A glutamate on one of the target's β-strands offers a binder a negative charge in mixed company, with a lysine, an arginine and an isoleucine nearby. The site runs from these strands across several loops to a helix. The target is a heavy metal transporter from Flavobacterium, or possibly one domain of it, and the binder is a 119-residue nanobody.

Target sequence: MKNIILKTAMIITIIMMSNNLNAQIAKAEIRATGLTCSMCSNAINKQLKNLPEVQEVDTDLNTNTFIVTLKEGNTINPNVFKESVEKAGFFIGSLILTTNSENVLNDKSFVLIEDKKISTNEEVQIQILDKGYVTDKEFKKLAKKYKNIETYLSNAKDVFHIKVVN

Starting nanobody: QVQLAETGGGLVQPGGARTLSCAASESIDSLRLMGWYRQAPGKPRELVAEIYSKSLKIYGDSLKGRFTISRDNAANTVNLQMNNLAPEDTALYYCNARKLLGSLATQYWGQGTQVTVSS

Modelled complex:
Amino acid sequence: MKNIILKTAMIITIIMMSNNLNAQIAKAEIRATGLTCSMCSNAINKQLKNLPEVQEVDTDLNTNTFIVTLKEGNTINPNVFKESVEKAGFFIGSLILTTNSENVLNDKSFVLIEDKKISTNEEVQIQILDKGYVTDKEFKKLAKKYKNIETYLSNAKDVFHIKVVN
Amino acid sequence: QVQLAETGGGLVQPGGARTLSCAASESIDSLRLMGWYRQAPGKPRELVAEIYSKSLKIYGDSLKGRFTISRDNAANTVNLQMNNLAPEDTALYYCNARKLLGSLATQYWGQGTQVTVSS
């Protein structure tokens, strides 16, 4: 009986470690709002490039879009993107993350709030819908639509409500 | 509803070249992101190339600089020039577009065009 309990505990530990070994976020696509000039985008670029998890930032000034390539094996929390843009004096209008489908299915911090099937073992794009990750106008619409999801309305810490873009 | 139509697939010999074309049902200038993905049998779909509203282009790591994505505003197409094709490039190639309505993203896919590199 003791040996069975020890083997079961070891299996559970290995499973939990395997879930933590998945690539978390490969790429982030950030559209910023509040920009009125091209030089203003340099502040956002600098904030993003200073993040230790970031490999590269590519900027499209015509759409105020920042394409953030993340280092392999990173454990970045998505709130860092919101904090970086806000430190530069601006706001996120949309945040789209490229990650694998296993990360979306297994990471409890992601809550899928739209009915969409996710295929296993493939790359997916997800959009974060929480307050501060969409415009205030859009959040007001979403809050009415999802009024029965308590974690969404309460802005629960370390929970990200998502839809699949794929 | 954006509709995407791929053309240019087919059989090609190793070392050969192909241009894939994706026609969109609305102006490509109004689409935020367009790109090409591919899926070989038994493999996950992977990014080949994407192009944003200006000349910003991003390529998948496995392409070794052999592929070029471009916009053709006159034809309203996004094109993929593929050079020095090898058997590992055999796949179904899909066109993709992403459009923002306010803050929300919507994504559209073509039905795909097959490229087969025979040796």

Numbering is sequential along each chain and follows no antibody scheme. All structures and binding effects here are computed, not measured.

That glutamate is the target's E29, which starts out in a salt bridge with R98 of the binder's CDR3. The rest of that loop reaches toward target E138 and V165. In CDR2, binder E50 pairs with target K27, while Y52 and I58 rest against target I67. Substitutions always refer to the binder.

## Round 1: I58F/S103D

With I58F/S103D in place, the binder is predicted to bind the target more tightly, and this variant becomes the current lead. In CDR2, F58 lies against target I67 as the isoleucine did. In CDR3, D103 keeps the serine's hydrogen bonds to target T135 and Q127 and adds a salt bridge to target R31. That pairing may offset the nearby negative charge of target E138, but either substitution could be responsible for the gain.

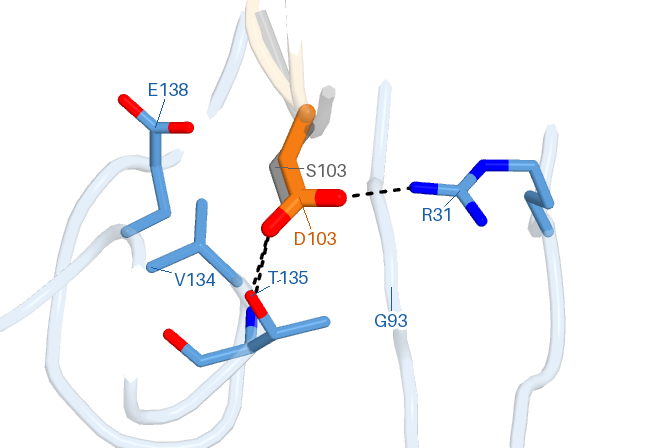
S103D, with the old side chain in gray, the new one in orange, and target R31, T135 and E138 among the residues in blue. The close-ups each come from a single predicted structure, whose polar contacts are dashed; the text goes by what most predictions agree on, which may be fewer bonds.

## Round 2: F58L/D103S

The F58L/D103S variant is expected to lose much of the lead's affinity. It cannot be placed reliably on the target, so its contacts are unknown. Serine gives up the charge that paired with target R31, and leucine removes the ring beside target I67. The starting design also lacked both, so these losses may not be the whole explanation.

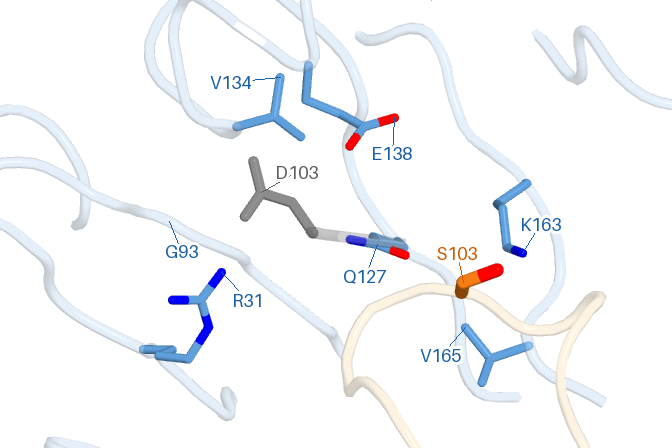
D103S overlaid on the earlier pose, near target R31, V134 and E138.

## Round 3: G102S/D103Y

Taken together, G102S/D103Y appears in the model to disfavor binding strongly, and no dependable pose emerges. G102 only grazed target R31 and E138, but glycine may allow a turn in CDR3 that serine resists. Tyrosine also puts a bulky, neutral ring where D103 made its salt bridge.

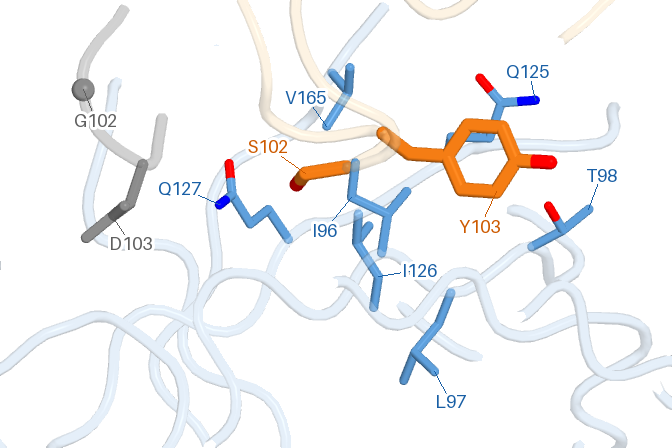
G102S/D103Y overlaid on the earlier pose, near target I96, Q125 and Q127.

## Round 4: E50L/L104F

Binding-wise, E50L/L104F is predicted to be severely impaired, and its position on the target is uncertain. Leucine at 50 cannot keep the salt bridge to target K27. Phenylalanine may also be too large for the spot where L104 lay against E138 and L142 of the target's helix.

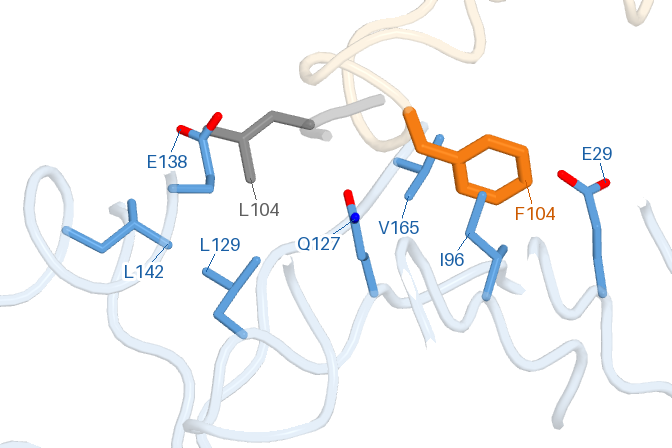
L104F overlaid on the earlier pose, near target L129, E138 and L142.

## Round 5: Y52K

Against the target, Y52K is predicted to perform far worse than the current lead, with no trustworthy pose. In the lead, Y52 hydrogen-bonds to target E29 and lies against both E29 and I67. Lysine complements the glutamate's charge, but a flexible chain is probably a poor replacement for that broad, rigid ring.

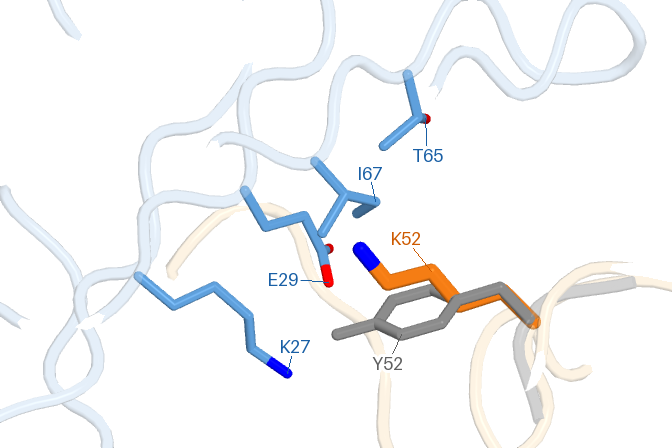
Y52K overlaid on the earlier pose, near target E29 and I67.

## Round 6: Q107L

In the computational screen, Q107L is predicted to strengthen binding, and it is carried forward. This CDR3 glutamine touched target V165 and N166 and hydrogen-bonded to the V165 backbone. Leucine gives up the bond but keeps both neighbors, which suggests that nonpolar contact is worth more here. Elsewhere, binder L56 gains contact with target D60, and R98 loses contact with V165.

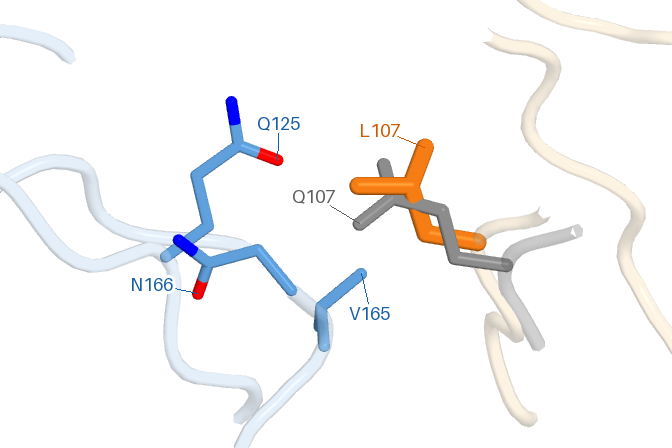
Q107L beside target Q125, V165 and N166.

## Round 7: Y52K

When Y52K is added to the lead that now carries L107, the binder is predicted to bind far more loosely. This time there is a pose to read. K52 forms a salt bridge with target E29 but leaves I67, and binder E50 loses its bridge to target K27. New hydrogen bonds to target Q125 and N166 apparently do not compensate.

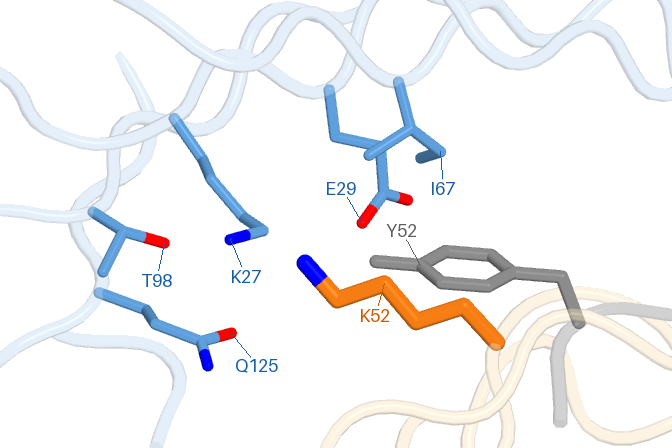
Y52K among target K27, E29 and I67.

## Round 8: L33K/L104I

The L33K/L104I variant is expected to gain affinity, and it becomes the current lead. In CDR1, position 33 trades a glancing contact with target E29 for one with Q125. I104 keeps the leucine's contacts with target E138 and L142 and also reaches K163, so its branching may suit this spot better. Binder E50 gains a hydrogen bond to target Q125, while L56 and F58 exchange contacts with target aspartates for I67 and K27, respectively. Neither substitution can be credited alone.

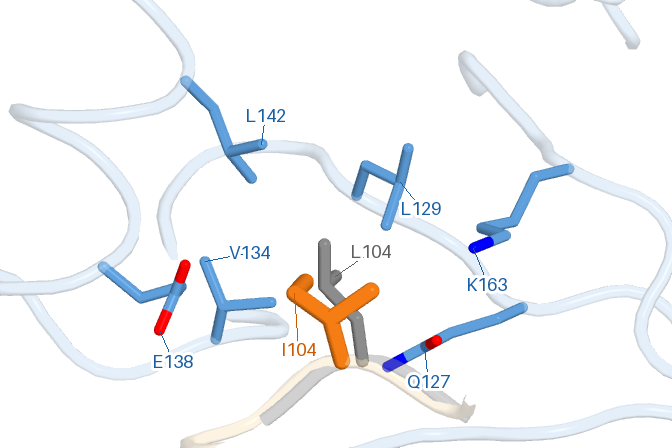
L104I among target E138, L142 and K163.

## Round 9: K54S/L100I

As a pair, K54S/L100I appears in the model to disfavor binding. In CDR2, S54 touches target D60, where the lysine had no stable partner. In CDR3, however, I100 gives up the leucine's contact with target R31 and only brushes E29 and S94. Binder E50, L56 and R98 lose contacts too, so the cost may be spread across the interface.

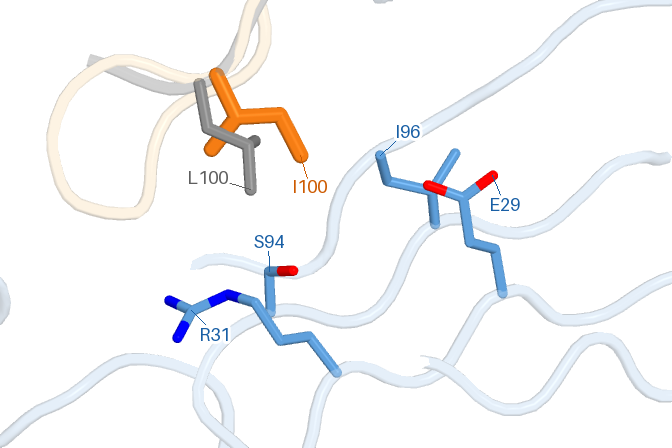
L100I near target E29, R31 and S94.

## Round 10: Y52K/L107R

Predicted binding is badly impaired for Y52K/L107R, and the model cannot settle on a pose. Arginine brings a charge to where leucine rested on target V165 and N166. Since Y52K was already very costly alone, the result says little about R107.

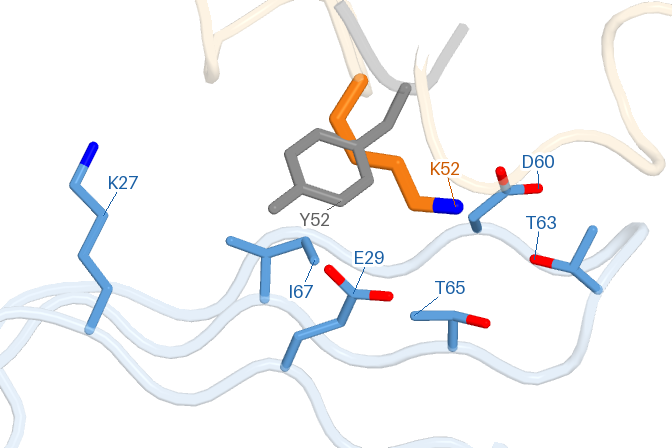
Y52K near target K27, E29 and I67.

## Round 11: Y52D/L101R

Y52D/L101R is predicted to perform far below the current lead, with no reliable placement. Aspartate removes the ring at 52 and would put a negative charge near target E29. L101 in CDR3 only skimmed target E138, and the effect of arginine there cannot be separated out.

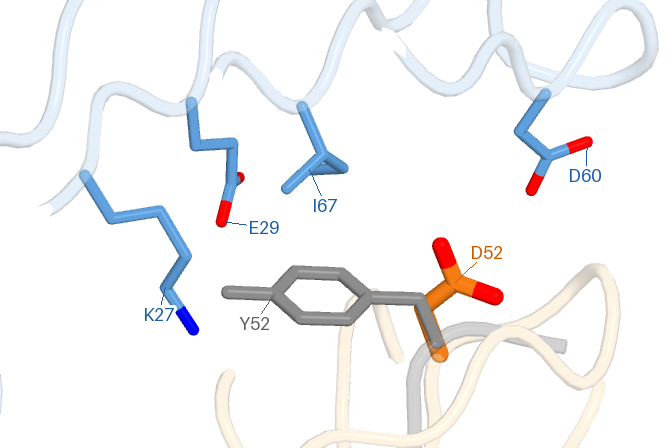
Y52D overlaid on the earlier pose, near target E29, D60 and I67.

## Round 12: R32F

The calculations predict that R32F weakens binding. Although this CDR1 arginine sits near the like charge of target R31, it rests on target T63 and hydrogen-bonds to T65. Phenylalanine only grazes those threonines and E29, and the binder's L56 and I104 lose contact with target I67 and L142, respectively. The arginine's contacts seem to outweigh any repulsion.

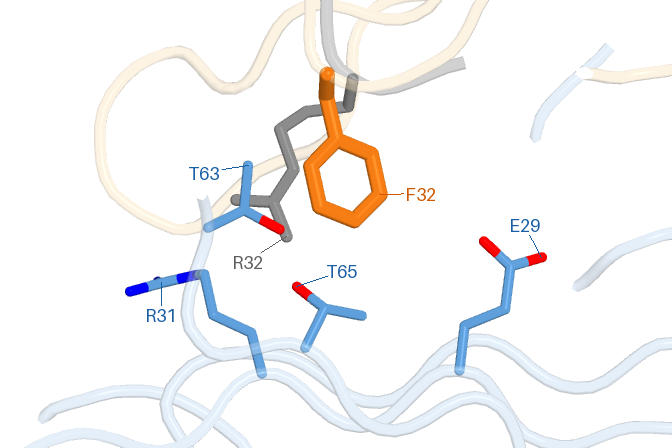
R32F near target R31, T63 and T65.

## Round 13: E50Q/R98Y

With E50Q/R98Y, the binder is predicted to hold the target much more loosely. Q50 and Y98 still reach target K27 and E29, respectively, but through hydrogen bonds in place of salt bridges. Both positions lose their bonds to target Q125, and Y98 keeps contact with I96 but not V165. Neutral polar groups seem inadequate here, though the cost cannot be divided between the two.

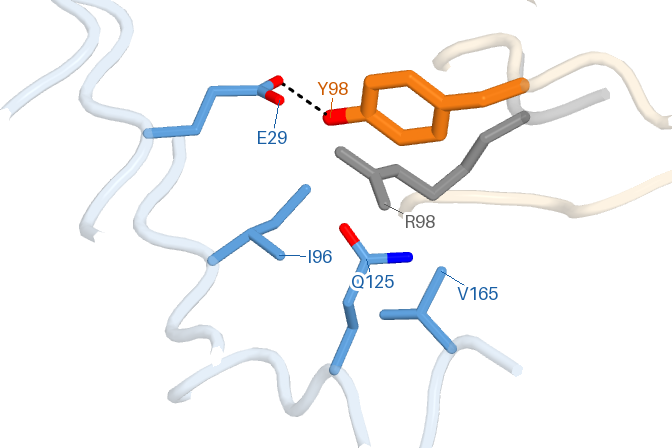
R98Y among target E29, I96, Q125 and V165.

## Round 14: I104A

The I104A variant is expected to suffer a large loss of affinity. Isoleucine fitted against target E138, L142 and K163, whereas alanine falls short of L142 and makes only faint contact with Q127, E138 and K163. This single substitution suggests that the position needs nonpolar bulk.

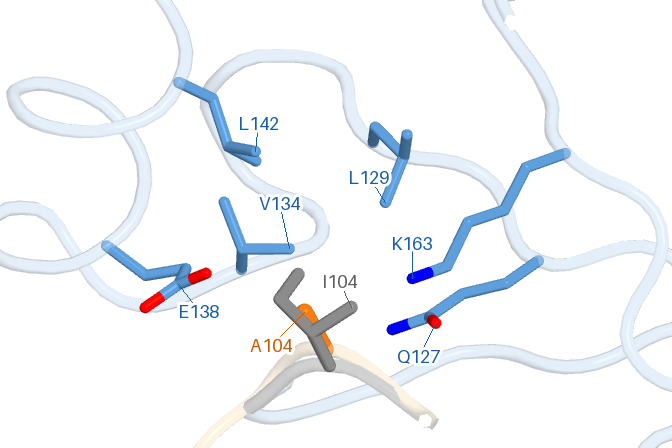
I104A near target E138, L142 and K163.

## Round 15: S55T

Taken on its own, S55T appears binding-neutral in the model, and the lead keeps its serine. Neither side chain makes lasting contact with the target from this CDR2 position, so the extra methyl group probably has little to act on.

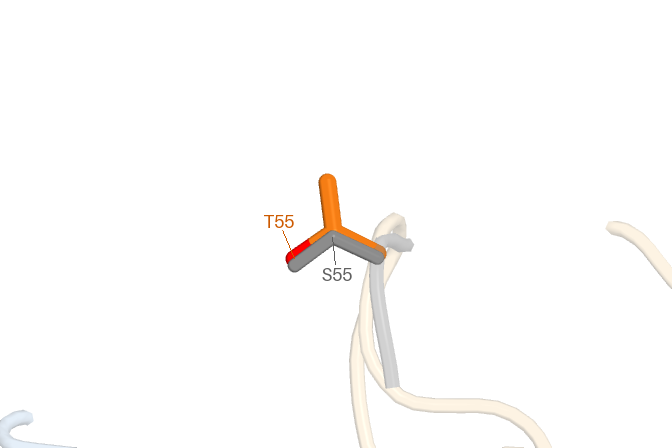
S55T, with no target residue close enough to be drawn.

## Round 16: Y52R/F58N

In terms of modelled binding, Y52R/F58N is heavily impaired. R52 forms a salt bridge with target E29 and still touches I67, but N58 leaves I67 and scarcely reaches K27. The bridge from binder E50 to K27 disappears, as does the contact of I104 with target L142. A new charge pair does not seem to make up for losing both aromatic rings.

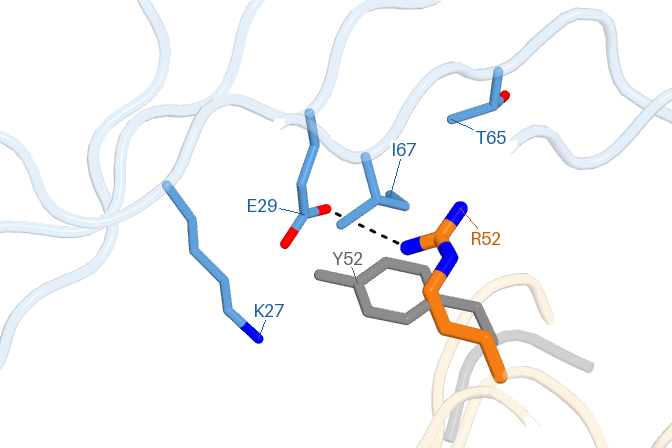
Y52R among target K27, E29 and I67.

## Round 17: F58E/I104E

F58E/I104E is predicted to do far worse against the target than the current lead. E58 bridges to target K27, and E104 to target K145 and K163, with a hydrogen bond to Y146. Yet they also approach like charges, the target's D58 and E114, respectively. Binder E50 loses its own bridge to K27, and Y52 its hydrogen bond to target E29. Repulsion and the cost of stripping water from charged groups may outweigh the new pairs.

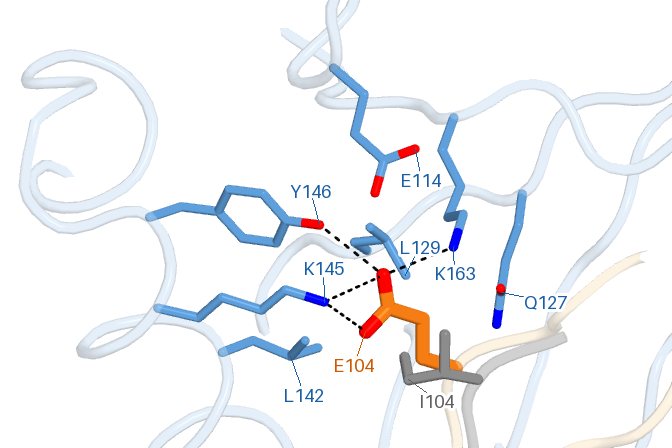
I104E among target E114, K145, Y146 and K163.

## Round 18: F58I/I104L

In the screen, F58I/I104L is predicted to weaken binding sharply. Both positions revert to their starting residues: I58 keeps target I67 but loses K27, and L104 keeps target E138 and L142 but loses K163. Binder E50, L56 and R98 also shed contacts. Shape evidently matters as well as hydrophobicity in at least one of these positions.

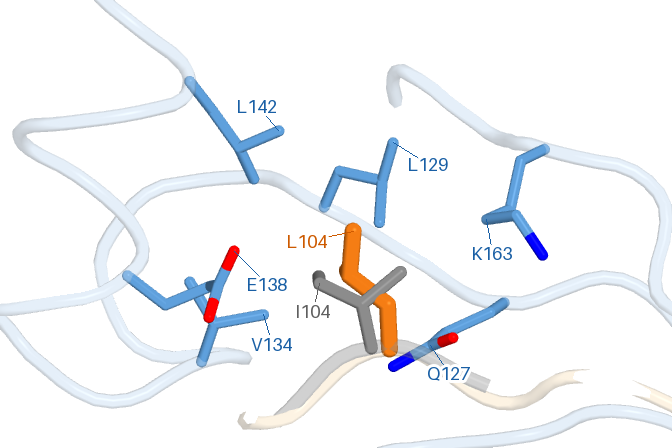
I104L among target E138, L142 and K163.

## What this target wants

The best design is the lead from round 8, which carries L33K/I58F/S103D/L104I/Q107L and is predicted to bind far better than the starting nanobody.

Final nanobody: QVQLAETGGGLVQPGGARTLSCAASESIDSLRKMGWYRQAPGKPRELVAEIYSKSLKFYGDSLKGRFTISRDNAANTVNLQMNNLAPEDTALYYCNARKLLGDIATLYWGQGTQVTVSS

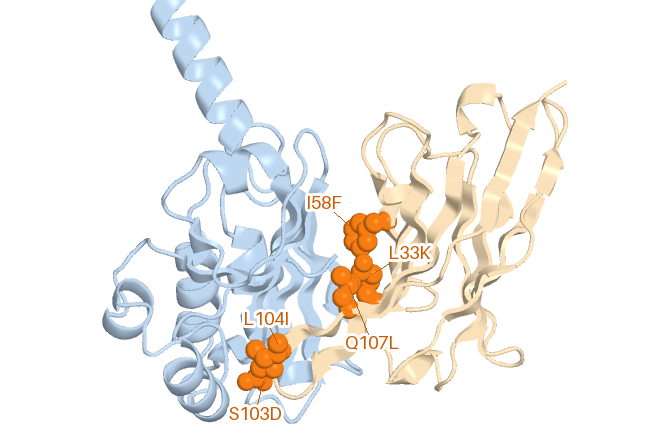
The final complex, with the target in pale blue, the binder in pale orange, and side chains that differ from the start as orange spheres.

The predictions favor an interface carried mainly by CDR2 and CDR3. They favor keeping complementary charges at binder E50, R98 and D103, facing target K27, E29 and R31, respectively, though each was only changed alongside another substitution. Beside target I67 they favor aromatic rings: tyrosine at 52, which also hydrogen-bonds to E29, and probably phenylalanine at 58.

In CDR3 they favor a substantial aliphatic side chain at 104, with isoleucine the best supported, against target E138, L142 and K163, and leucine at 107 against V165 and N166. In CDR1, arginine at 32 is preferred to phenylalanine beside target T63 and T65. The contribution of binder K33 is unresolved, and position 55 accepts serine or threonine.

The predictions argue against shrinking 104, neutralizing the charged anchors, or trading the well-fitted side chains at 52, 58 and 104 for charges. Even when such a charge finds a partner on this target, existing contacts are lost and predicted binding falls.